# Reading a Helical Binder Against an Arm DNA-Binding Domain

## The chemical problem

The target is the Arm DNA-binding domain-containing protein from Bacteroides, or possibly one domain of it. The binder is a small protein of 83 residues. It meets the target mainly through two of its helices, helix 1 near the start of the chain and helix 3 near the end.

The target surface is largely helical and greasy. Leu109, Trp114, Ala117, Leu118, Phe120, Leu121 and Phe122 offer broad nonpolar contact, while Lys106, His124 and His125 add polar character. A binder must therefore cover oily side chains closely without mishandling the polar ones. In the starting design, Ile9, Leu12, Leu13, Leu72, Met75, Ile78 and Leu79 do much of the covering, Asp25 forms a salt bridge with Lys106, and His69 hydrogen-bonds to His125.

Every structure and every change in binding described here is computed, not measured: each reflects how favorably a structure prediction model rates that variant's interface. A variant predicted to bind better becomes the new parent, and the next substitutions are made on it.

Target sequence: MSKSTFKILFYIRKNQVNKDGTVCIMVRLTVSGGVTQFSSKLNVDPKAWDVRLGKVAGNSVKARQLNDLLEDIRTSLKNHYRDIEVHESFVTAEKVRNAFLGFTAKQRLSLKPWGIALKFLFLHHENILFP

Starting binder sequence: SKIEMLKAIIELLKSTLEALIEAPDQEAKKGIYQNLYKMVKETEDMLHKVETKGWSEKKKKEQTAEVIHRLLMIMLTILKLNQ

The two are predicted to dock like this:
Amino acid sequence: MSKSTFKILFYIRKNQVNKDGTVCIMVRLTVSGGVTQFSSKLNVDPKAWDVRLGKVAGNSVKARQLNDLLEDIRTSLKNHYRDIEVHESFVTAEKVRNAFLGFTAKQRLSLKPWGIALKFLFLHHENILFP
Amino acid sequence: SKIEMLKAIIELLKSTLEALIEAPDQEAKKGIYQNLYKMVKETEDMLHKVETKGWSEKKKKEQTAEVIHRLLMIMLTILKLNQ
Repeated sequence: MSKSTFKILFYIRKNQVNKDGTVCIMVRLTVSGGVTQFSSKLNVDPKAWDVRLGKVAGNSVKARQLNDLLEDIRTSLKNHYRDIEVHESFVTAEKVRNAFLGFTAKQRLSLKPWGIALKFLFLHHENILFP
Repeated sequence: SKIEMLKAIIELLKSTLEALIEAPDQEAKKGIYQNLYKMVKETEDMLHKVETKGWSEKKKKEQTAEVIHRLLMIMLTILKLNQ
């Protein structure tokens, strides 16, 4: 079987500091010869970032929580890569990125703001569909 | 306030649908999400009219109930498409 390259790197952009002093953790995804980059939507204190290991340094509760979220992202990307590799004629970094982002968009439906909105709308709905 | 919560729900739906349109799990669903987005915008216009037109309190109540119904149906449709 031909070699396939699949690499994930977490990194920070030190020149784009948020007002609270944190930076966004970025994802660099390499698939064969293709590279794509996107935001994890996670923020970290740049002083706590371990550049060589690509994770948050230390063993605080906050560090462990962030590192667990990063590992969840890594696992999801790997699963999407494997699924595309099995079911399609070729796999690209962009295909894996888009599959991950699409899955993440669907997960928003299970988050607290959606539940609050549904509860509010049901509470204030004057009629059910059938009396 | 009820109006402010309805506005927040409209913004939540816009954000959700924009993400689903950008990266749909099935390409066939993209058109459906775009139609739902249009329906959210139409409902937003209706809510704006509730705030700005000189309607009777009876008409304001009726139109607000329609906004609530439309937003609920849109949310349930999104959930069904993604179950």

## Lysine 2 to arginine

Could you kindly advise me whether lysine 2 to arginine weakens or strengthens the predicted grip of this binder on the target?

Result: Neither; the predicted grip is essentially unchanged, and the parent stays as it is. Lys2 lies near the start of helix 1, against the target's Phe120 and His124. Arg2 rests on the same two residues. Both side chains are long and positively charged, so the exchange probably alters little that matters here.

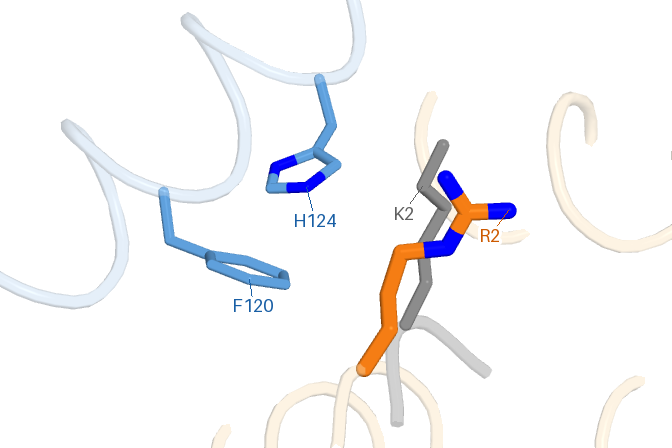
Lysine 2 to arginine, with the old side chain in gray, the new one in orange and the target's Phe120 and His124 in blue. Each close-up shows one of several predicted models, with close polar atoms joined by dashes; the text follows the consensus of the predictions, so the two can differ.

## Isoleucine 9 to leucine with methionine 75 to phenylalanine

Is the variant carrying isoleucine 9 to leucine and methionine 75 to phenylalanine predicted to be a stronger or weaker binder than the parent?

Result: Weaker, by prediction, so neither substitution is kept. In the parent, Ile9 on helix 1 covers the target's Ala117, Phe120 and Leu121, while Met75 on helix 3 covers Trp114, Ala117, Leu118 and Leu121. The model does not place either new side chain reliably, so their contacts cannot be read. Nor can this pair alone show which change does the harm.

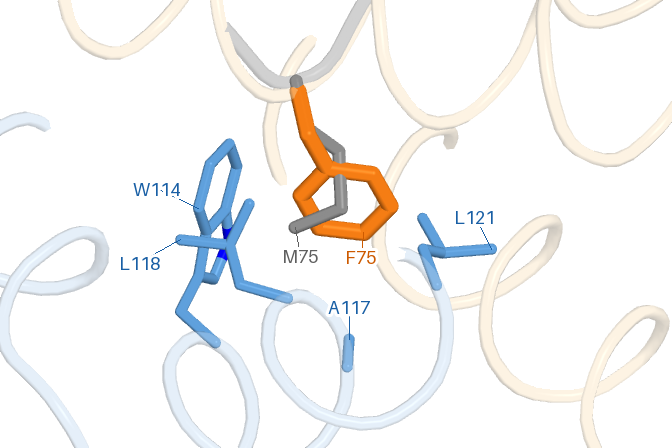
Methionine 75 to phenylalanine, with the variant laid onto the earlier design's pose beside the target's Trp114, Ala117, Leu118 and Leu121.

## Methionine 75 to phenylalanine

Does methionine 75 to phenylalanine, made alone, compromise predicted recognition of the target?

Result: Yes, recognition is predicted to be compromised, and Met75 stays. This single substitution is enough to weaken the modelled interface, though the part played by leucine 9 in the previous variant remains open. Met75 touches four target residues, Trp114, Ala117, Leu118 and Leu121. The position of Phe75 is uncertain in the model. One inference is that a bulky aromatic ring suits this already crowded spot poorly.

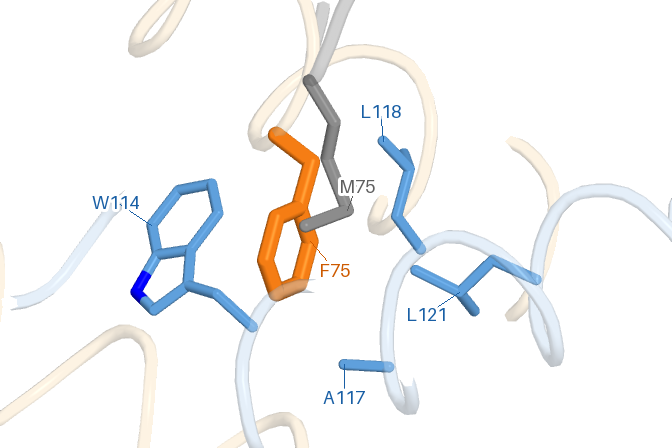
Methionine 75 to phenylalanine beside the target's Trp114, Ala117, Leu118 and Leu121.

## Leucine 79 to proline

Does the leucine 79 to proline variant show enhanced predicted affinity over the parent?

Result: No, predicted affinity is diminished, and Leu79 is retained. Leu79 sits toward the end of helix 3, packed against the target's Leu109 and Trp114. No dependable placement emerges for Pro79. Proline is a poor fit inside most helices because its backbone cannot make the usual helical hydrogen bond, so a disturbed helix 3 is a likely reason, alongside the loss of leucine's nonpolar bulk.

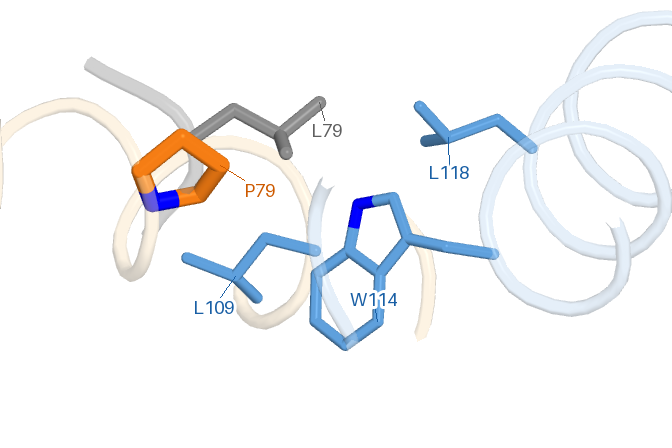
Leucine 79 to proline beside the target's Leu109, Trp114 and Leu118.

## Glutamate 22 to valine

How would you characterise the predicted impact of glutamate 22 to valine on the bound state?

Result: The bound state is predicted to be stabilised, so Val22 enters the parent. Glu22, at the end of helix 1, has no steady contact with the target, whereas Val22 packs on the target's Asn98. Nearby, Ala19 gains Leu101 and Pro24 gains Ala99. There are losses too: Leu12 gives up Pro113, Thr16 its hydrogen bond to Trp114, and Ala23 its contact with Leu101. Perhaps an uncharged side chain simply settles against this edge more easily than a charged one.

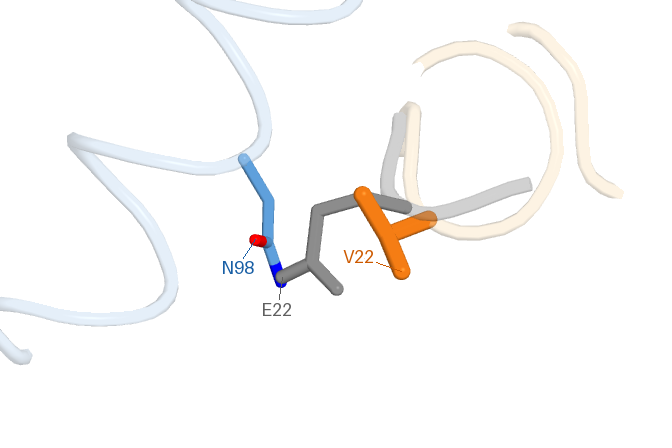
Glutamate 22 to valine, with the old binder laid onto the new pose beside the target's Asn98.

## Methionine 75 to lysine

Could you kindly advise me whether methionine 75 to lysine weakens or strengthens the predicted grip of this binder on the target?

Result: It weakens it, and by a large margin in the prediction, so the parent keeps Met75. The methionine lies among the target's Trp114, Ala117, Leu118 and Leu121, all nonpolar or largely so. Where Lys75 goes is not settled by the model. The likely difficulty is its positive charge, which is costly to bury among oily neighbors.

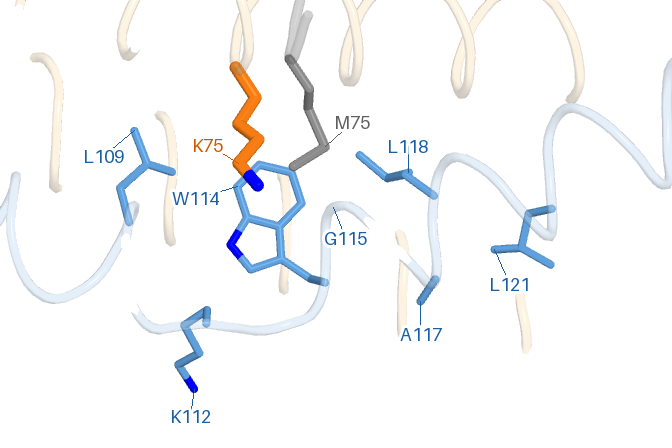
Methionine 75 to lysine beside the target's Leu109, Lys112, Trp114, Gly115, Ala117, Leu118 and Leu121.

## Asparagine 82 to phenylalanine

Is the asparagine 82 to phenylalanine variant predicted to be a stronger or weaker binder than the parent?

Result: Weaker, by prediction, and Asn82 remains. This residue is near the far end of helix 3, where it packs on the target's Leu109. Phe82 keeps that contact and adds one with Lys106, so the contacts alone do not explain the decline. The variant is a useful caution: touching more of the target need not mean a better predicted interface.

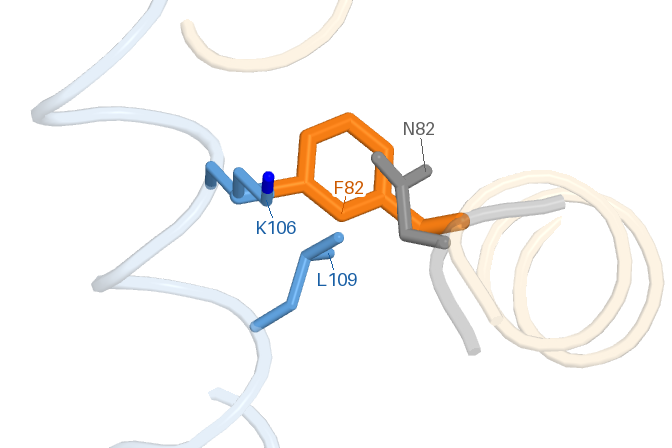
Asparagine 82 to phenylalanine beside the target's Lys106 and Leu109.

## Isoleucine 78 to phenylalanine

Does isoleucine 78 to phenylalanine compromise predicted recognition of the target?

Result: Yes, recognition is predicted to be compromised, and the parent is unchanged. Ile78, on helix 3, packs against the target's Leu109 and Trp114. Phe78 has no trustworthy position in the model, so its own contacts stay unknown. Both side chains are nonpolar, which points to size or shape, rather than polarity, as the probable problem.

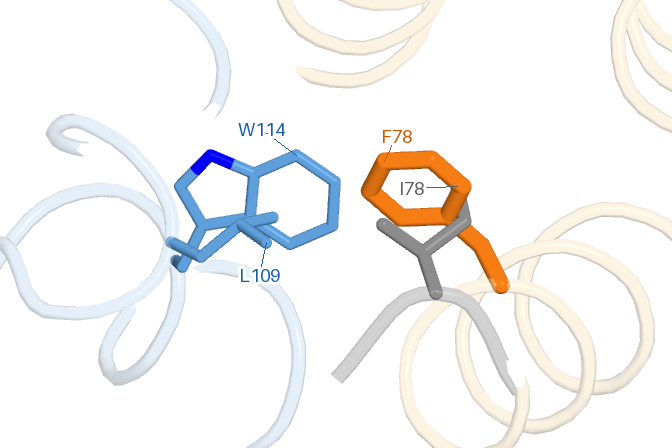
Isoleucine 78 to phenylalanine beside the target's Leu109 and Trp114.

## Leucine 72 to tryptophan with methionine 75 to tryptophan

Does the variant with leucine 72 to tryptophan and methionine 75 to tryptophan show enhanced predicted affinity over the parent?

Result: No, predicted affinity is greatly diminished, and both substitutions are dropped. Leu72 covers the target's Leu121, Phe122 and His125, one helical turn before Met75 with its contacts to Trp114, Ala117, Leu118 and Leu121. Neither tryptophan is placed with confidence. Two very large side chains may be more than this stretch of helix 3 can accommodate, but their separate effects are not resolved.

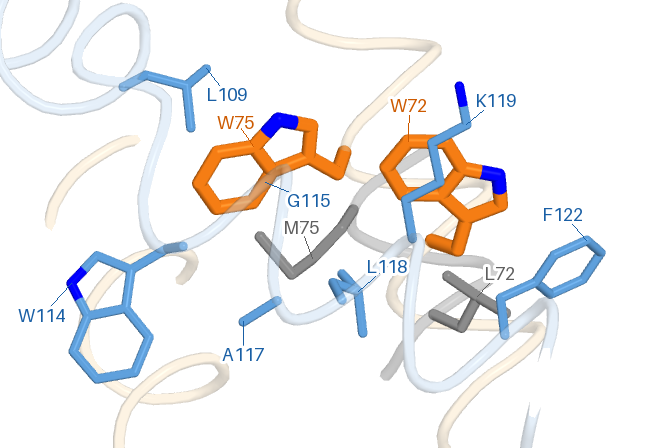
Leucine 72 to tryptophan and methionine 75 to tryptophan beside the target's Leu109, Trp114, Gly115, Ala117, Leu118, Lys119 and Phe122.

## Isoleucine 68 to lysine with methionine 75 to phenylalanine

How would you characterise the predicted impact of isoleucine 68 to lysine plus methionine 75 to phenylalanine on the bound state?

Result: The bound state is predicted to be strongly destabilised, so the parent stands. Ile68, on helix 3, packs on the target's Leu121, His124 and His125; Met75 holds its usual four contacts. The model leaves both replacements without a clear position. Phe75 alone was also unfavorable, though less severely and in the earlier parent, so a charge at position 68 may add to the damage.

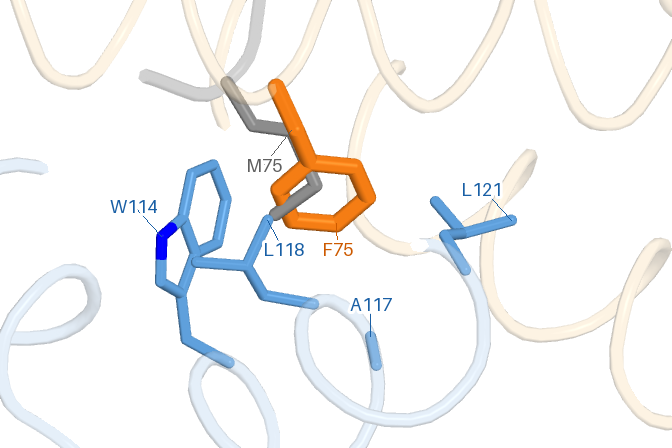
Methionine 75 to phenylalanine, from the variant that also carries lysine 68, beside the target's Trp114, Ala117, Leu118 and Leu121.

## Leucine 20 to glycine with valine 22 to leucine

Could you kindly advise me whether leucine 20 to glycine together with valine 22 to leucine weakens or strengthens the predicted grip on the target?

Result: It weakens it, according to the prediction, and Leu20 and Val22 both stay. Leu20 packs on the target's Ala105, but Gly20 has no steady contact. Val22 packs on Asn98, whereas Leu22 only grazes Ser39 and Leu101. Ala19 and Pro24 also lose their contacts with Leu101 and Ala99. Leu12 regains Pro113, and Thr16 exchanges packing on Trp114 for a hydrogen bond. Glycine's lack of a side chain plausibly contributes, but the pair cannot be separated.

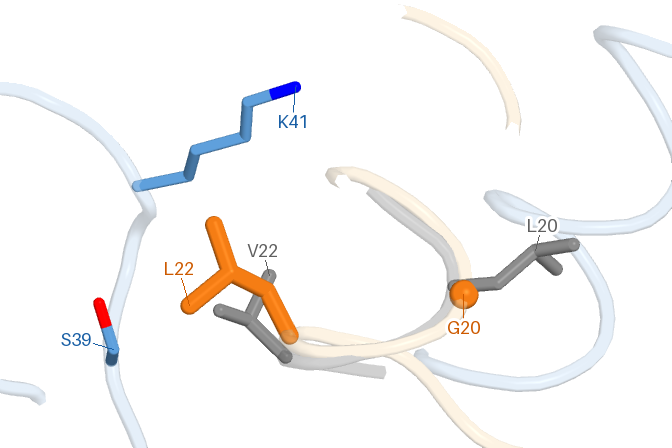
Valine 22 to leucine and leucine 20 to glycine, with the old binder laid onto the new pose beside the target's Ser39 and Lys41.

## Isoleucine 68 to leucine with leucine 76 to threonine

Is the variant with isoleucine 68 to leucine and leucine 76 to threonine predicted to be a stronger or weaker binder than the parent?

Result: Neither; it is predicted to be about on par, and the parent is not changed. Leu68 still packs on the target's Leu121 and His124 but loses His125. Thr76 gives up Leu76's packing on Phe122 for a faint brush with Leu118. Elsewhere, Ala65 gains Ile128. These small gains and losses may roughly cancel.

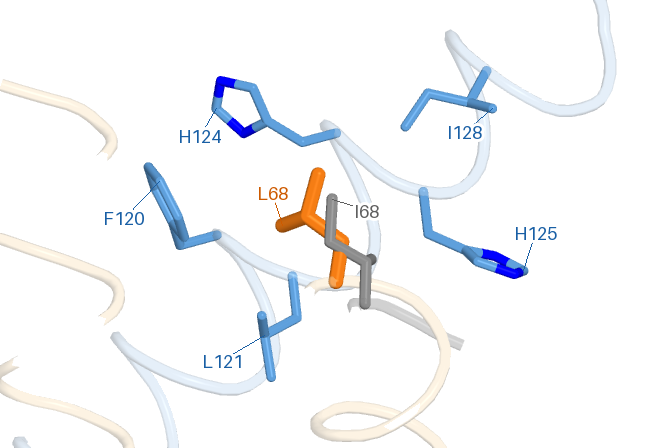
Isoleucine 68 to leucine beside the target's Phe120, Leu121, His124, His125 and Ile128.

## Leucine 6 to lysine with methionine 75 to threonine

Does the combination of leucine 6 to lysine and methionine 75 to threonine compromise predicted recognition of the target?

Result: No, recognition is predicted to improve, and Lys6 and Thr75 join Val22 in the parent. On helix 1, Lys6 keeps Leu6's contact with the target's Phe120. On helix 3, Thr75 retains Trp114 and Leu118 but lets go of Ala117 and Leu121. Leu12 gains Pro113 and Leu79 gains Leu118. A smaller, uncharged residue may ease crowding at position 75, yet the benefit cannot be assigned to either substitution alone.

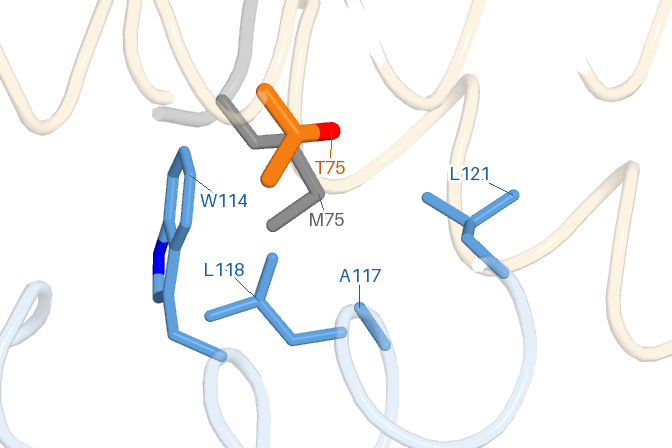
Methionine 75 to threonine beside the target's Trp114, Ala117, Leu118 and Leu121.

## Leucine 71 to valine

Does the leucine 71 to valine variant show enhanced predicted affinity over the parent?

Result: No, predicted affinity is comparable, and Leu71 is kept. Leu71, on helix 3, packs on the target's Leu121, and Val71 does the same. Thr75 also picks up a contact with Leu121. Since both residues are nonpolar and differ only modestly in size, the near-equal outcome is unsurprising.

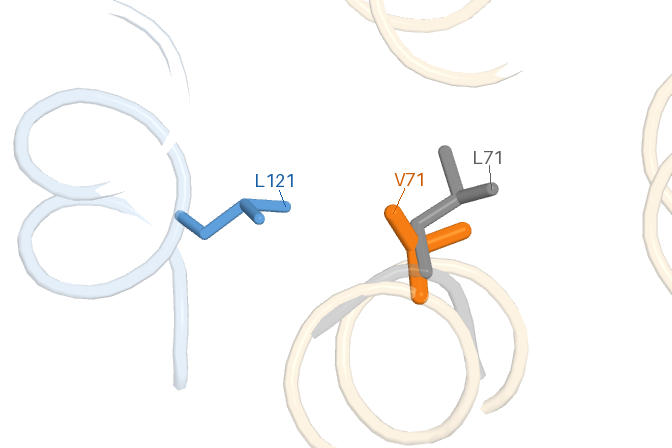
Leucine 71 to valine beside the target's Leu121.

## Leucine 12 to phenylalanine

How would you characterise the predicted impact of leucine 12 to phenylalanine on the bound state?

Result: The bound state is predicted to be strongly destabilised, and Leu12 stays. In the middle of helix 1, Leu12 packs on the target's Pro113 and Trp114. Phe12 is modelled against the same two residues, so the list of contacts does not account for so large a loss. The ring's extra bulk may be awkward here, but that is only an inference.

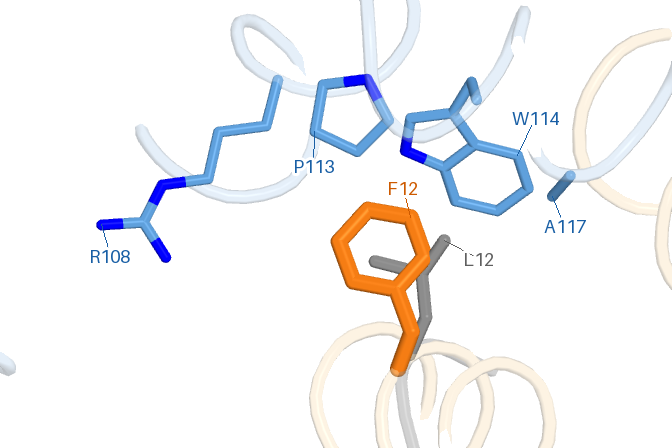
Leucine 12 to phenylalanine beside the target's Arg108, Pro113, Trp114 and Ala117.

## Lysine 2 to asparagine

Could you kindly advise me whether lysine 2 to asparagine weakens or strengthens the predicted grip of this binder on the target?

Result: Neither; the predicted grip is essentially unchanged, and Lys2 remains. Lys2 packs on the target's Phe120 and His124. Asn2 still packs on Phe120 and meets His124 through a hydrogen bond instead. The new polar contact may offset the loss of the longer side chain's packing.

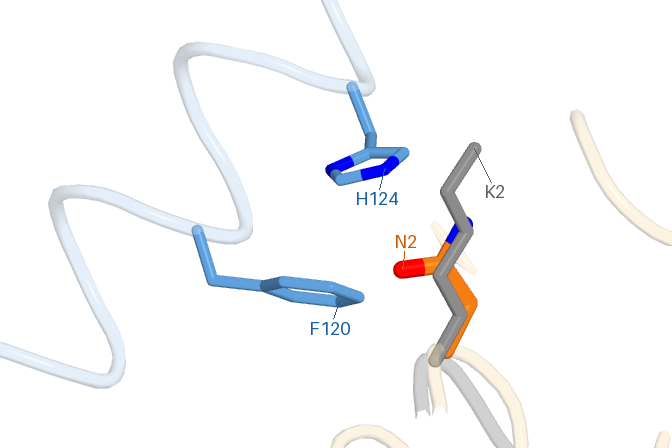
Lysine 2 to asparagine beside the target's Phe120 and His124.

## Glutamine 26 to valine

Is the glutamine 26 to valine variant predicted to be a stronger or weaker binder than the parent?

Result: Stronger, by prediction, so Val26 is carried forward. Gln26 sits in the loop after helix 1 and makes only a marginal contact with the target's Lys106. Val26 makes no steady contact at all. The interface contacts therefore do not explain the gain, and its cause remains open.

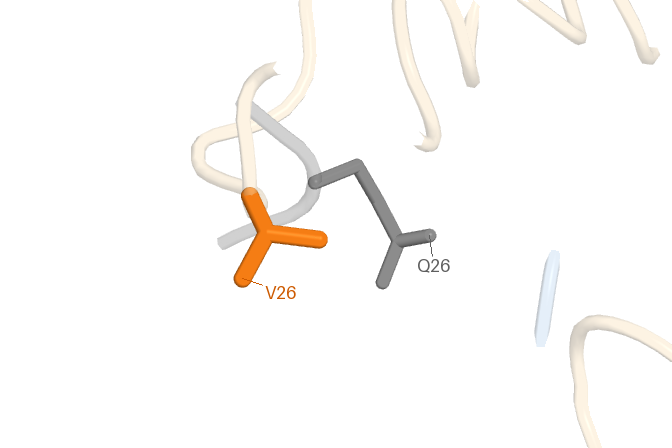
Glutamine 26 to valine, with the old binder laid onto the new pose and no target residue close enough to be drawn.

## The final design

The last variant is the overall best, and it is predicted to bind far better than the starting design. It carries four substitutions: leucine 6 to lysine, glutamate 22 to valine, glutamine 26 to valine and methionine 75 to threonine.

Final binder sequence: SKIEMKKAIIELLKSTLEALIVAPDVEAKKGIYQNLYKMVKETEDMLHKVETKGWSEKKKKEQTAEVIHRLLMITLTILKLNQ

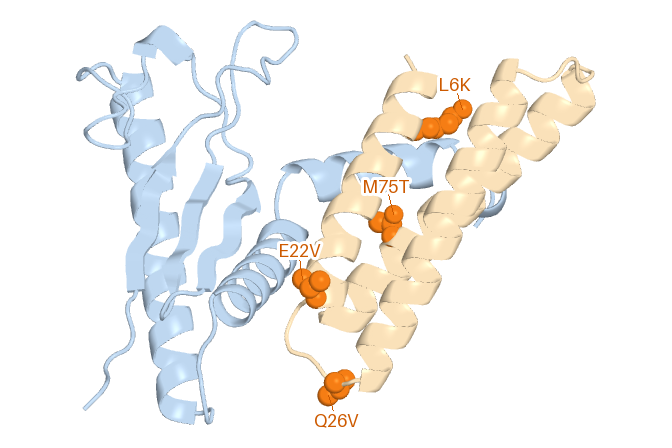
The whole final complex, with the target in pale blue, the binder in pale orange and the side chains that differ from the start shown as orange spheres.

## What this target wants from a binder

The predictions favor two helices that cover the target's greasy surface with side chains of moderate size. On helix 1, Ile9, Leu12 and Leu13 line Pro113, Trp114, Ala117, Phe120 and Leu121. On helix 3, Leu72, Ile78 and Leu79 cover Leu109, Trp114, Leu118, Leu121 and Phe122. Phenylalanine is unfavorable at 12 and 78, as is proline at 79. Leucine at 9 was tried only beside Phe75, so it remains unjudged.

Position 75 calls for restraint. Phenylalanine alone is unfavorable and lysine alone much more so, while tryptophan fares badly beside Trp72. Threonine appears in an improved variant, but together with Lys6, so its own contribution is uncertain.

The edges are more varied. Position 2 tolerates lysine, arginine or asparagine near Phe120 and His124, and position 71 accepts leucine or valine against Leu121. Position 22 favors valine over glutamate beside Asn98. Valine at 26 also helps, for reasons the contacts do not show. At 68 a nonpolar residue looks the safer choice, although both alternatives were tested in pairs. Asp25, paired with Lys106, and His69, bonded to His125, are sensible to keep but were never varied.

What the predictions advise against is added aromatic bulk, even where it gains a contact, as at position 82, and charge at the center of the greasy surface.